User: An aspartate set between two histidines on one helix marks this site on the Rap1a immunity protein domain-containing protein from Bordetella.

Target: MALPAPRRLTAALMLLAASAVQAQQPPRTYSFSGAELLTALEGNMPSGIADTTQRQRYSSTYAQAYIVGVADLTQGRLWCTKTGVLPHELSDRVHTFLQDQPASALRGNAGTLTGQALRQAFPCAAAATGKR

Starting minibinder: SEEERFRREFRESHQKLQKFMEEGVEKHKNDPVKFSEFYDILYVNFARLVHAFKSHPFSTPEIQRKIERLRERILSAGRKYLQ

Here is the predicted structure of the unmutated complex.
């Protein structure tokens, strides 16, 4: 007597329990701190890369890509350029800004700090008044 | 003294990075792919020099001025030769 109903009901209960357990798990967060971004800019982000030169290049260009992503999202609102800006110029301004921050500020979100650095280095004249 | 050692280490690191920049720019300026790879390495070594020397308690206004001049040269090379 392979009554599938008892085993199927048990399997359904196990699936419902598994769903409930997953619904209670904390969500994944993807957060990067100012300190982690500064470490990456300076070539010291942890990776599995054995060669020192390649590891440092990877670390620095990872930070650059993060910064360029924030710059792309916020251009025209937080920061502006009339002549264009190279990725390394963006990285350089963020690096200078982060170097000047106290350790307590560096615990803050890297994206927020990047936006602050870009606004300081490349201010938008029109955005300050909300004109237009 | 520790301060004299710090200043000597800065002069040596600054001179080595400046030479690396000058030789690498001349060597790679006509090869965009190689220049881009070289420039990434140049910039991260500059960022590491800044970390080691700019804000250290033994840093001086002269050291800071030399760092800023090197920064300007490095960024200018990027504007000229990166695609």
């Amino acid at each position: 007597m392979a009554l599938p109903a008892p085993r199927r009901l048990t399997a359904a209960l196990m699936l419902l329990a598994a769903s409930a357990v997953q619904a209670q798990q904390p969500p994944r967060t993807y957060s990067f701190s100012g300190a982690e971004l500064l470490t990456a800019l300076e070539g010291n982000m942890p990776s599995g890369i054995a060669d020192t030169t390649q590891r440092q290049r990877y670390s620095s260009t990872y930070a650059q890509a993060y910064i360029v992503g924030v710059a792309d999202l916020t251009q025209g609102r937080l920061w502006c350029t009339k002549t264009g800006v190279l990725p390394h110029e963006l990285s350089d301004r963020v690096h200078t800004f982060l170097q000047d921050q106290p350790a307590s500020a560096l615990r803050g979100n890297a994206g927020t700090l990047t936006g602050q650095a870009l606004r300081q280095a490349f201010p938008c004249a029109a955005a300050a008044t909300g004109k237009r | 003294s520790e301060e004299e050692r710090f200043r000597r280490e800065f002069r040596e690191s600054h001179q080595k990075l400046q030479k690396f920049m000058e030789e690498g720019v001349e060597k790679h300026k006509n090869d965009p792919v190689k220049f881009s790879e070289f420039y990434d390495i140049l910039y991260v070594n500059f960022a590491r020099l800044v970390h080691a020397f700019k804000s250290h308690p033994f840093s001086t206004p002269e050291i800071q001025r030399k760092i800023e001049r090197l920064r300007e040269r490095i960024l200018s090379a990027g504007r000229k030769y990166l695609q």

How do they meet?

Model: The binder's second and third helices lie against the target, around that aspartate, Asp92. All structures and outcomes here come from prediction, not laboratory measurement. Mutations are always in the binder, and each variant is compared with the current lead, initially the starting design.

User: Is glutamate in place of Asp40, with glycine in place of Arg48, likely to harm binding?

Model: Yes, the predicted harm is large, and the variant has no reliable placement. Asp40 forms a salt bridge with target Arg57 and a hydrogen bond with His88, while Arg48 hydrogen-bonds to target Asn44 and the Glu42 backbone. Glutamate keeps the charge but reaches farther, and glycine removes the side chain, so either could be responsible.

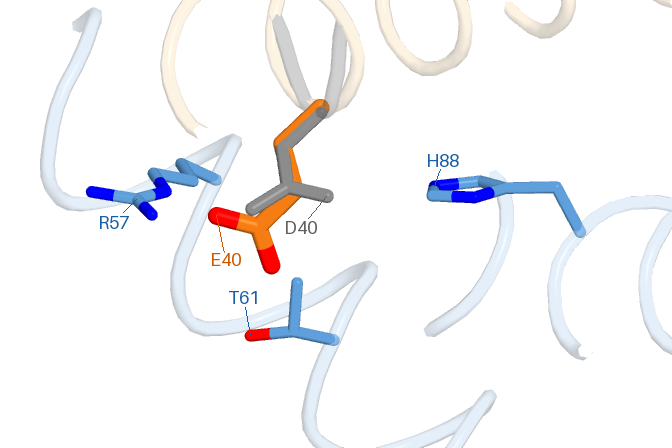
Glutamate in place of Asp40, overlaid on the earlier pose near Arg57, Thr61 and His88, with the old side chain gray, the new orange and target residues blue. Here and below, any dashes link polar atoms that lie close in one sampled model; the description keeps to bonds found in a majority of the models.

User: Does glutamine in place of Glu37, with phenylalanine in place of Ala47, improve the fit?

Model: Yes, predicted binding improves, and this becomes the current lead. Gln37 rests against target Arg57, as the glutamate does. Ala47 touches only target Glu42, whereas Phe47 reaches Leu41, Ser91, Asp92 and His95. The ring plausibly fills unused space, though the two mutations share the credit.

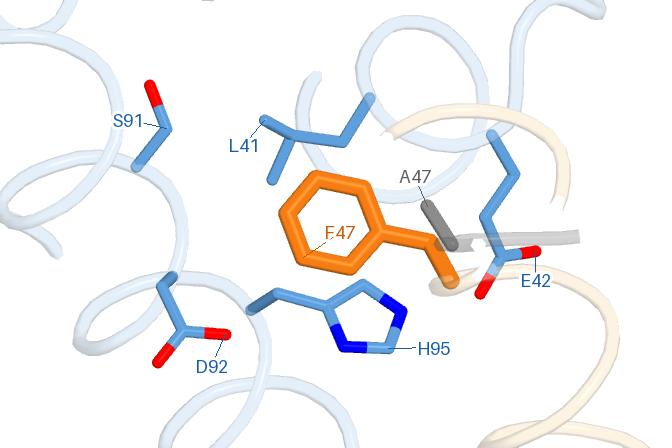
Phenylalanine in place of Ala47, with target Leu41, Glu42, Ser91, Asp92 and His95.

User: Does binding get worse or better with isoleucine in place of Val44?

Model: Most likely neither, so the lead stays. Isoleucine keeps valine's contact with target Gly43 and adds Gln56 and Ser60, but binder Ile41 loses Gln56. The extra carbon may simply redistribute the packing.

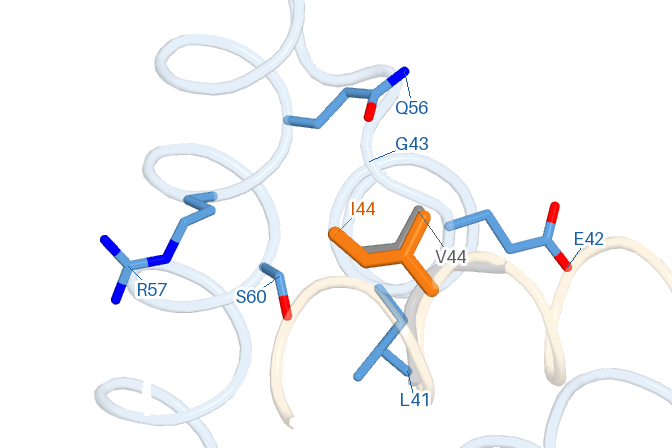
Isoleucine in place of Val44, with target Gly43, Gln56, Ser60 and neighbors.

User: With alanine in place of Ser55 and lysine in place of Arg79, does it bind more tightly?

Model: No, far less tightly in the prediction. Ser55 only grazes target Gln99 and Asp100, but Arg79 lies against Leu86 and forms a salt bridge with Glu89. Neither replacement holds a steady contact, and the binder shifts. Lysine may lack the reach and broad bonding surface of arginine.

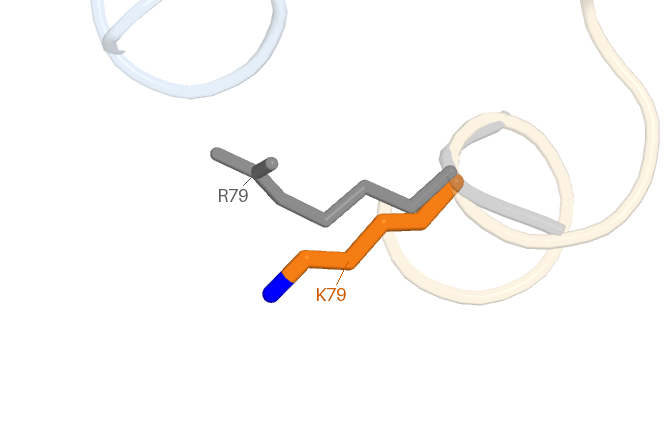
Lysine in place of Arg79, with the earlier binder overlaid and no target residues drawn.

User: Is lysine in place of Ser55 likely to be harmful?

Model: No, it is predicted to help, and it joins the lead. This loop position now forms a salt bridge with target Asp100. A long, positive side chain apparently reaches an acid that serine can only brush.

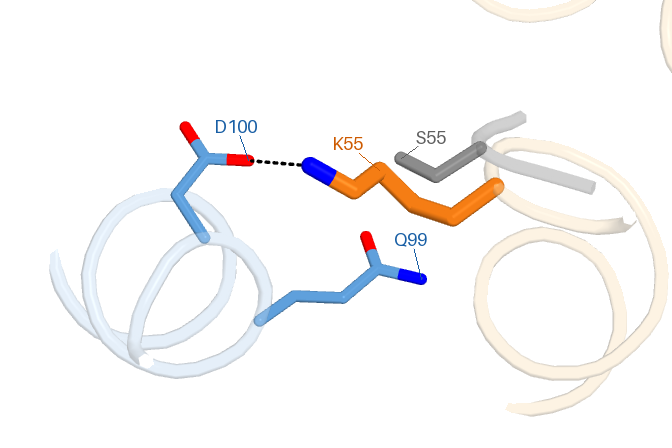
Lysine in place of Ser55, with target Gln99 and Asp100.

User: Does methionine in place of Arg48, with leucine in place of Val50, improve complementarity?

Model: No, predicted binding worsens sharply, leaving no dependable docking. Methionine cannot donate the hydrogen bonds that Arg48 gives target Glu42, Gly43 and Asn44. Leucine might also crowd target His95, where Val50 rests.

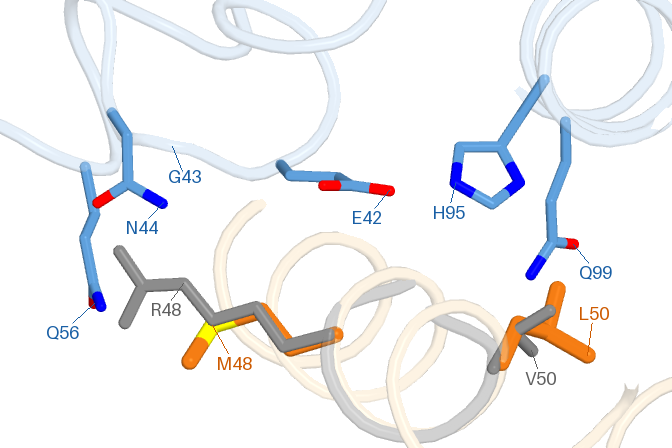
Methionine in place of Arg48 and leucine in place of Val50, with target Glu42, Asn44, His95 and neighbors.

User: Is it worse or better with isoleucine in place of Val44 and methionine in place of Phe47?

Model: Much worse, most likely. Ile44 again adds target Gln56 and Ser60. Met47 keeps Leu41 and His95 but gives up Glu42 and Asp92. Since the isoleucine alone is neutral in an earlier lead, losing the ring is the likelier cause.

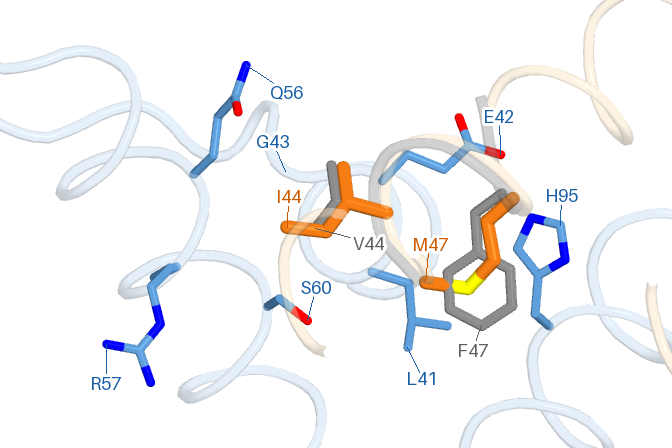
Isoleucine in place of Val44 and methionine in place of Phe47, with target Leu41, Gln56, Ser60, His95 and neighbors.

User: Does arginine in place of Ser36, with methionine in place of Tyr43, tighten binding?

Model: Yes, it is predicted to bind more tightly, and both mutations enter the lead. Arg36 hydrogen-bonds to target Gln64, where serine has no lasting contact. Met43 only skims target His88 and Asp92, losing tyrosine's hydrogen bond to Asp92, while binder Leu75 gains contacts with both. The new reach, the freed space or both could explain the gain.

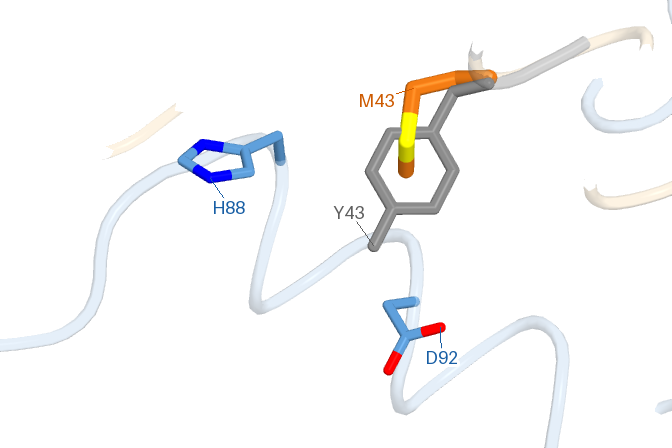
Methionine in place of Tyr43, with target His88 and Asp92.

User: Is asparagine in place of Met43, with threonine in place of Phe47, likely to hurt?

Model: Yes, severely, by the prediction, which finds no convincing placement. Met43 makes only light contact, but Phe47 spans target Leu41, Ser91, Asp92 and His95. Two smaller, polar residues probably leave this area underfilled.

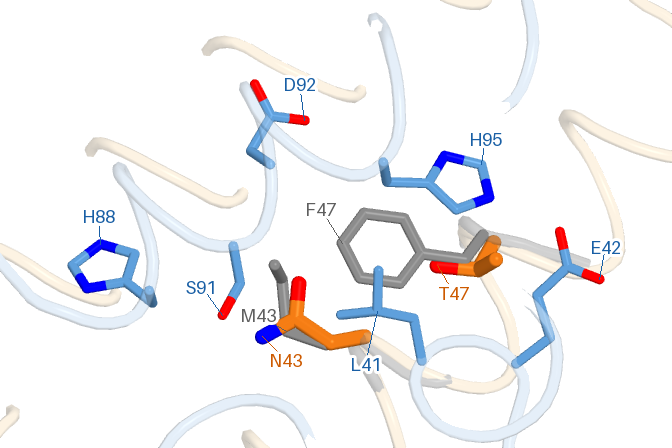
Asparagine in place of Met43 and threonine in place of Phe47, overlaid on the earlier pose near target Leu41, His88, Asp92 and His95.

User: Does lysine in place of Arg36, with phenylalanine in place of Leu75, improve the fit?

Model: No, modelled binding is far worse. Lys36 loses the hydrogen bond to target Gln64. Phe75 lies against target His88, Glu89 and Asp92, but leucine's backbone hydrogen bond to His88 goes, as do bonds from binder Arg71 to Thr96 and Arg79 to His88. The ring may displace the third helix.

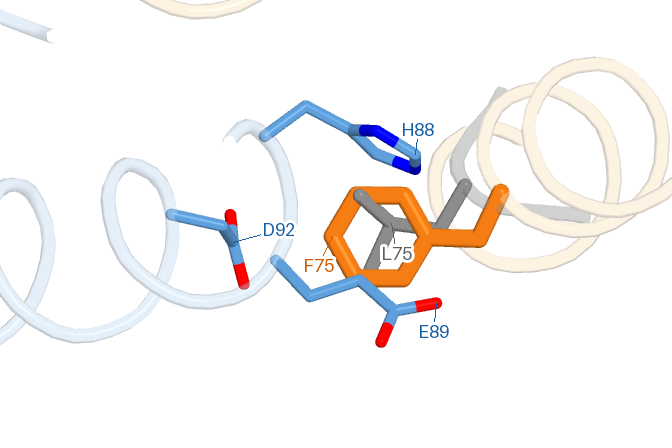
Phenylalanine in place of Leu75, with target His88, Glu89 and Asp92.

User: Does binding get worse or better with isoleucine in place of Arg48 and leucine in place of Lys55?

Model: Far worse, most likely, and the binding mode is uncertain. These hydrocarbon side chains can supply neither the hydrogen bonds to target Glu42 and Asn44 nor the salt bridge to Asp100. Both losses may matter.

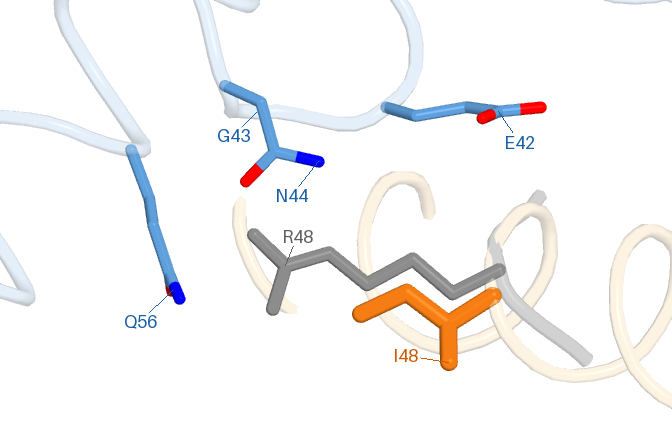
Isoleucine in place of Arg48, overlaid on the earlier pose near target Glu42, Gly43, Asn44 and Gln56.

User: Does tyrosine in place of Leu75 bind more tightly than the current lead?

Model: No, it is expected to bind far less tightly. Tyrosine touches target Glu89 and hydrogen-bonds to Asp92, but positions 75 and 79 both lose their backbone hydrogen bonds with target His88. With only one mutation, this suggests that leucine's fit matters more than an added polar bond.

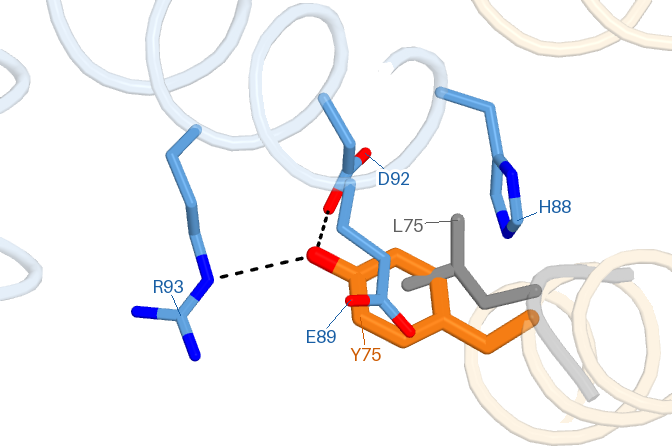
Tyrosine in place of Leu75, with target His88, Glu89, Asp92 and Arg93.

User: Is leucine in place of Ile41, with glutamine in place of Arg79, likely to be harmful?

Model: Yes, likely very harmful, with no trustworthy docking. Ile41 nestles against target Thr53, Gln56 and Arg57, where leucine's different branching may fit poorly. Neutral glutamine also cannot replace the salt bridge from Arg79 to target Glu89.

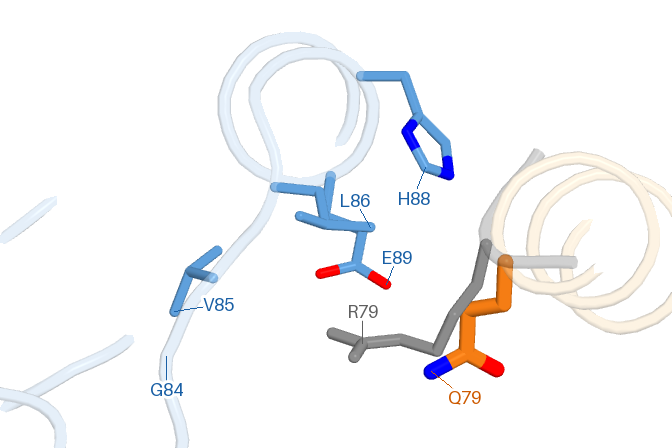
Glutamine in place of Arg79, overlaid on the earlier pose near target Leu86, His88 and Glu89.

User: Does isoleucine in place of Phe47, with phenylalanine in place of Arg79, improve complementarity?

Model: No, predicted binding falls steeply, and the binder sits differently. Ile47 trades the ring's contacts for target Glu42, while Phe79 leaves the Glu89 area for target Ser47 and Gly48. Removing two apparent anchors probably lets the binder drift.

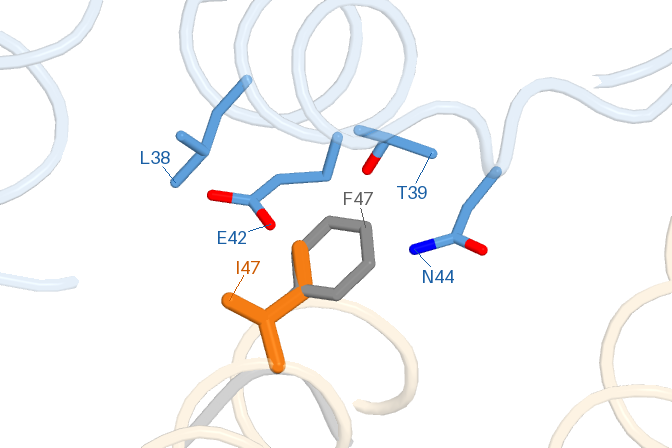
Isoleucine in place of Phe47, with the earlier binder overlaid, near target Leu38, Thr39, Glu42 and Asn44.

User: Is it worse or better with lysine in place of Gln37 and tryptophan in place of Phe47?

Model: Most likely neither, so the lead is unchanged. Lys37 still touches target Arg57. Trp47 keeps phenylalanine's contacts and adds a hydrogen bond to target Asp92, but binder Arg36 and Arg79 lose their bonds with Gln64 and His88. A larger aromatic ring seems tolerated.

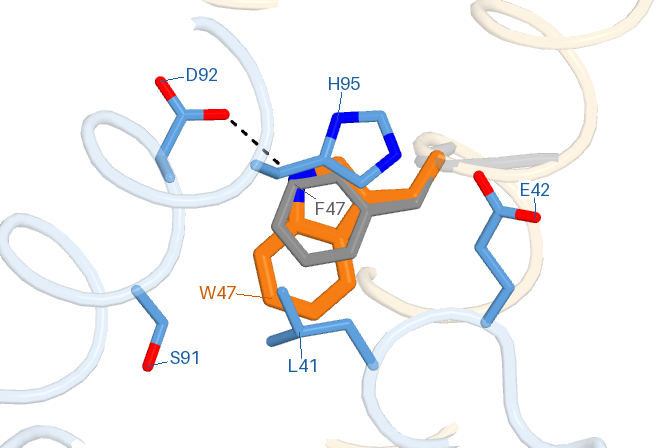
Tryptophan in place of Phe47, with target Leu41, Glu42, Ser91, Asp92 and His95.

User: With glutamate in place of Asp40 and arginine in place of Leu75, is binding tighter?

Model: No, it is predicted to be much weaker. Glu40 presses against target Arg57, which Asp40 now only brushes. Arg75 forms a salt bridge with target Asp92 but approaches positive Arg93, and the backbone bonds with His88 disappear. Repulsion and poor fit could outweigh the new pairing.

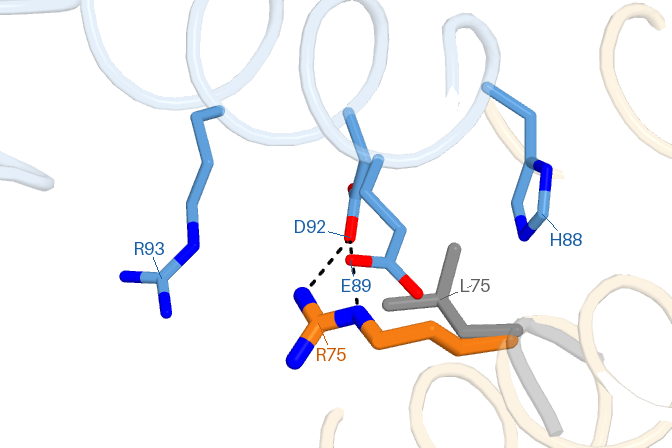
Arginine in place of Leu75, with target His88, Glu89, Asp92 and Arg93.

User: Is isoleucine in place of Val44, with glutamine in place of Leu75, likely to do harm?

Model: Yes, the expected loss is large. Position 44 swaps target Glu42 and Gly43 for Gln56 and Ser60. Gln75 hydrogen-bonds to target Asp92 but loses leucine's packing there and its bond with His88. Given isoleucine's earlier neutral result, glutamine is the stronger suspect.

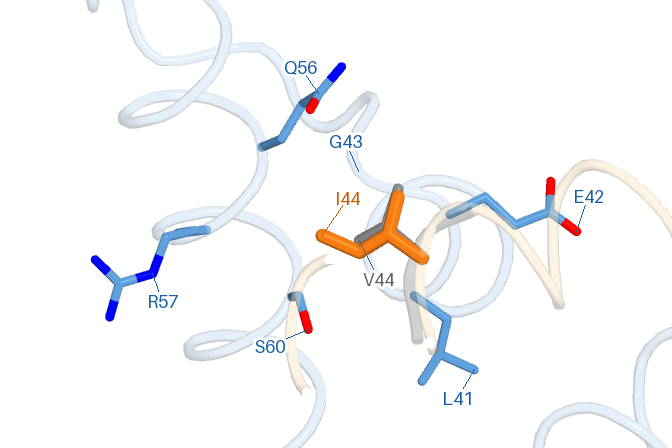
Isoleucine in place of Val44, with target Glu42, Gly43, Gln56, Ser60 and neighbors.

User: Does threonine in place of Val50, with histidine in place of Lys55, improve the fit?

Model: No, predicted binding worsens greatly, and no clear placement emerges. Threonine makes the surface facing target His95 more polar. Histidine, shorter than lysine and mostly neutral, probably cannot sustain the salt bridge with target Asp100.

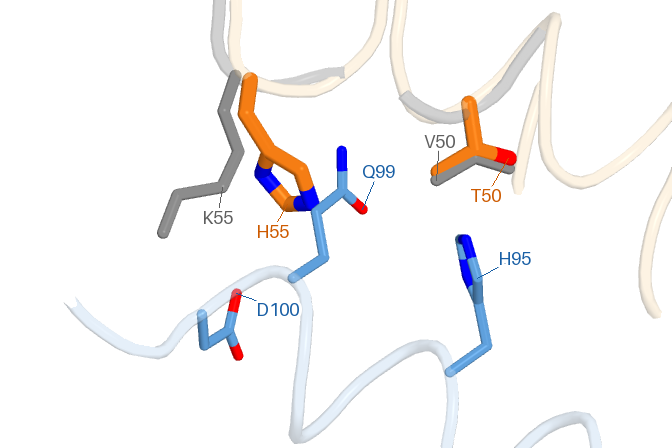
Threonine in place of Val50 and histidine in place of Lys55, overlaid on the earlier pose near target His95, Gln99 and Asp100.

User: Which design comes out best overall?

Model: The one carrying Arg36, Gln37, Met43, Phe47 and Lys55. It is predicted to bind far better than the start, with a confidently modelled interface.

Final minibinder: SEEERFRREFRESHQKLQKFMEEGVEKHKNDPVKFRQFYDILMVNFFRLVHAFKKHPFSTPEIQRKIERLRERILSAGRKYLQ

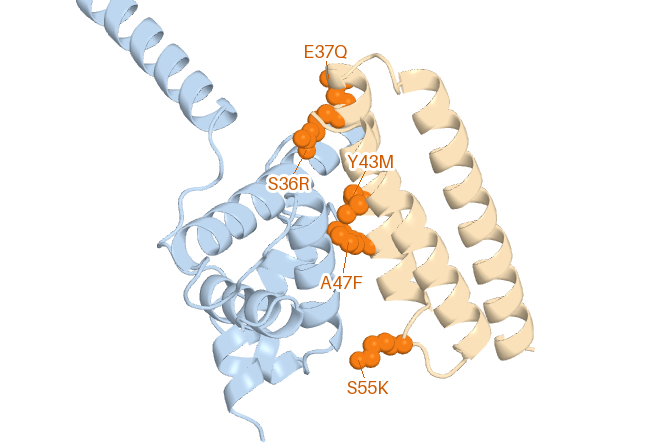
The final complex, with the target pale blue, the binder pale orange and side chains that differ from the start as orange spheres.

User: What does this target want from a binder?

Model: The predictions favor an aromatic ring at binder position 47, against target Leu41, Ser91, Asp92 and His95, and leucine at 75, beside target His88 and Asp92. Compact hydrophobic residues at 41, 44 and 50 complete the packing.

Around these, they favor long, positive side chains: Lys55 for target Asp100, Arg48 for Glu42 and Asn44, Arg79 for Glu89, and Arg36 for Gln64. Of these, only Lys55 is tested alone. Binder His51 and Arg71, never varied, bond with target Glu42 and Asp92 respectively.

The predictions discourage nonaromatic replacements for Phe47, bulky or polar ones for Leu75, and giving up Arg48 or Arg79, though most of that evidence comes from paired mutations. A new bond to target Asp92 does not appear to repay a disturbed fit around His88.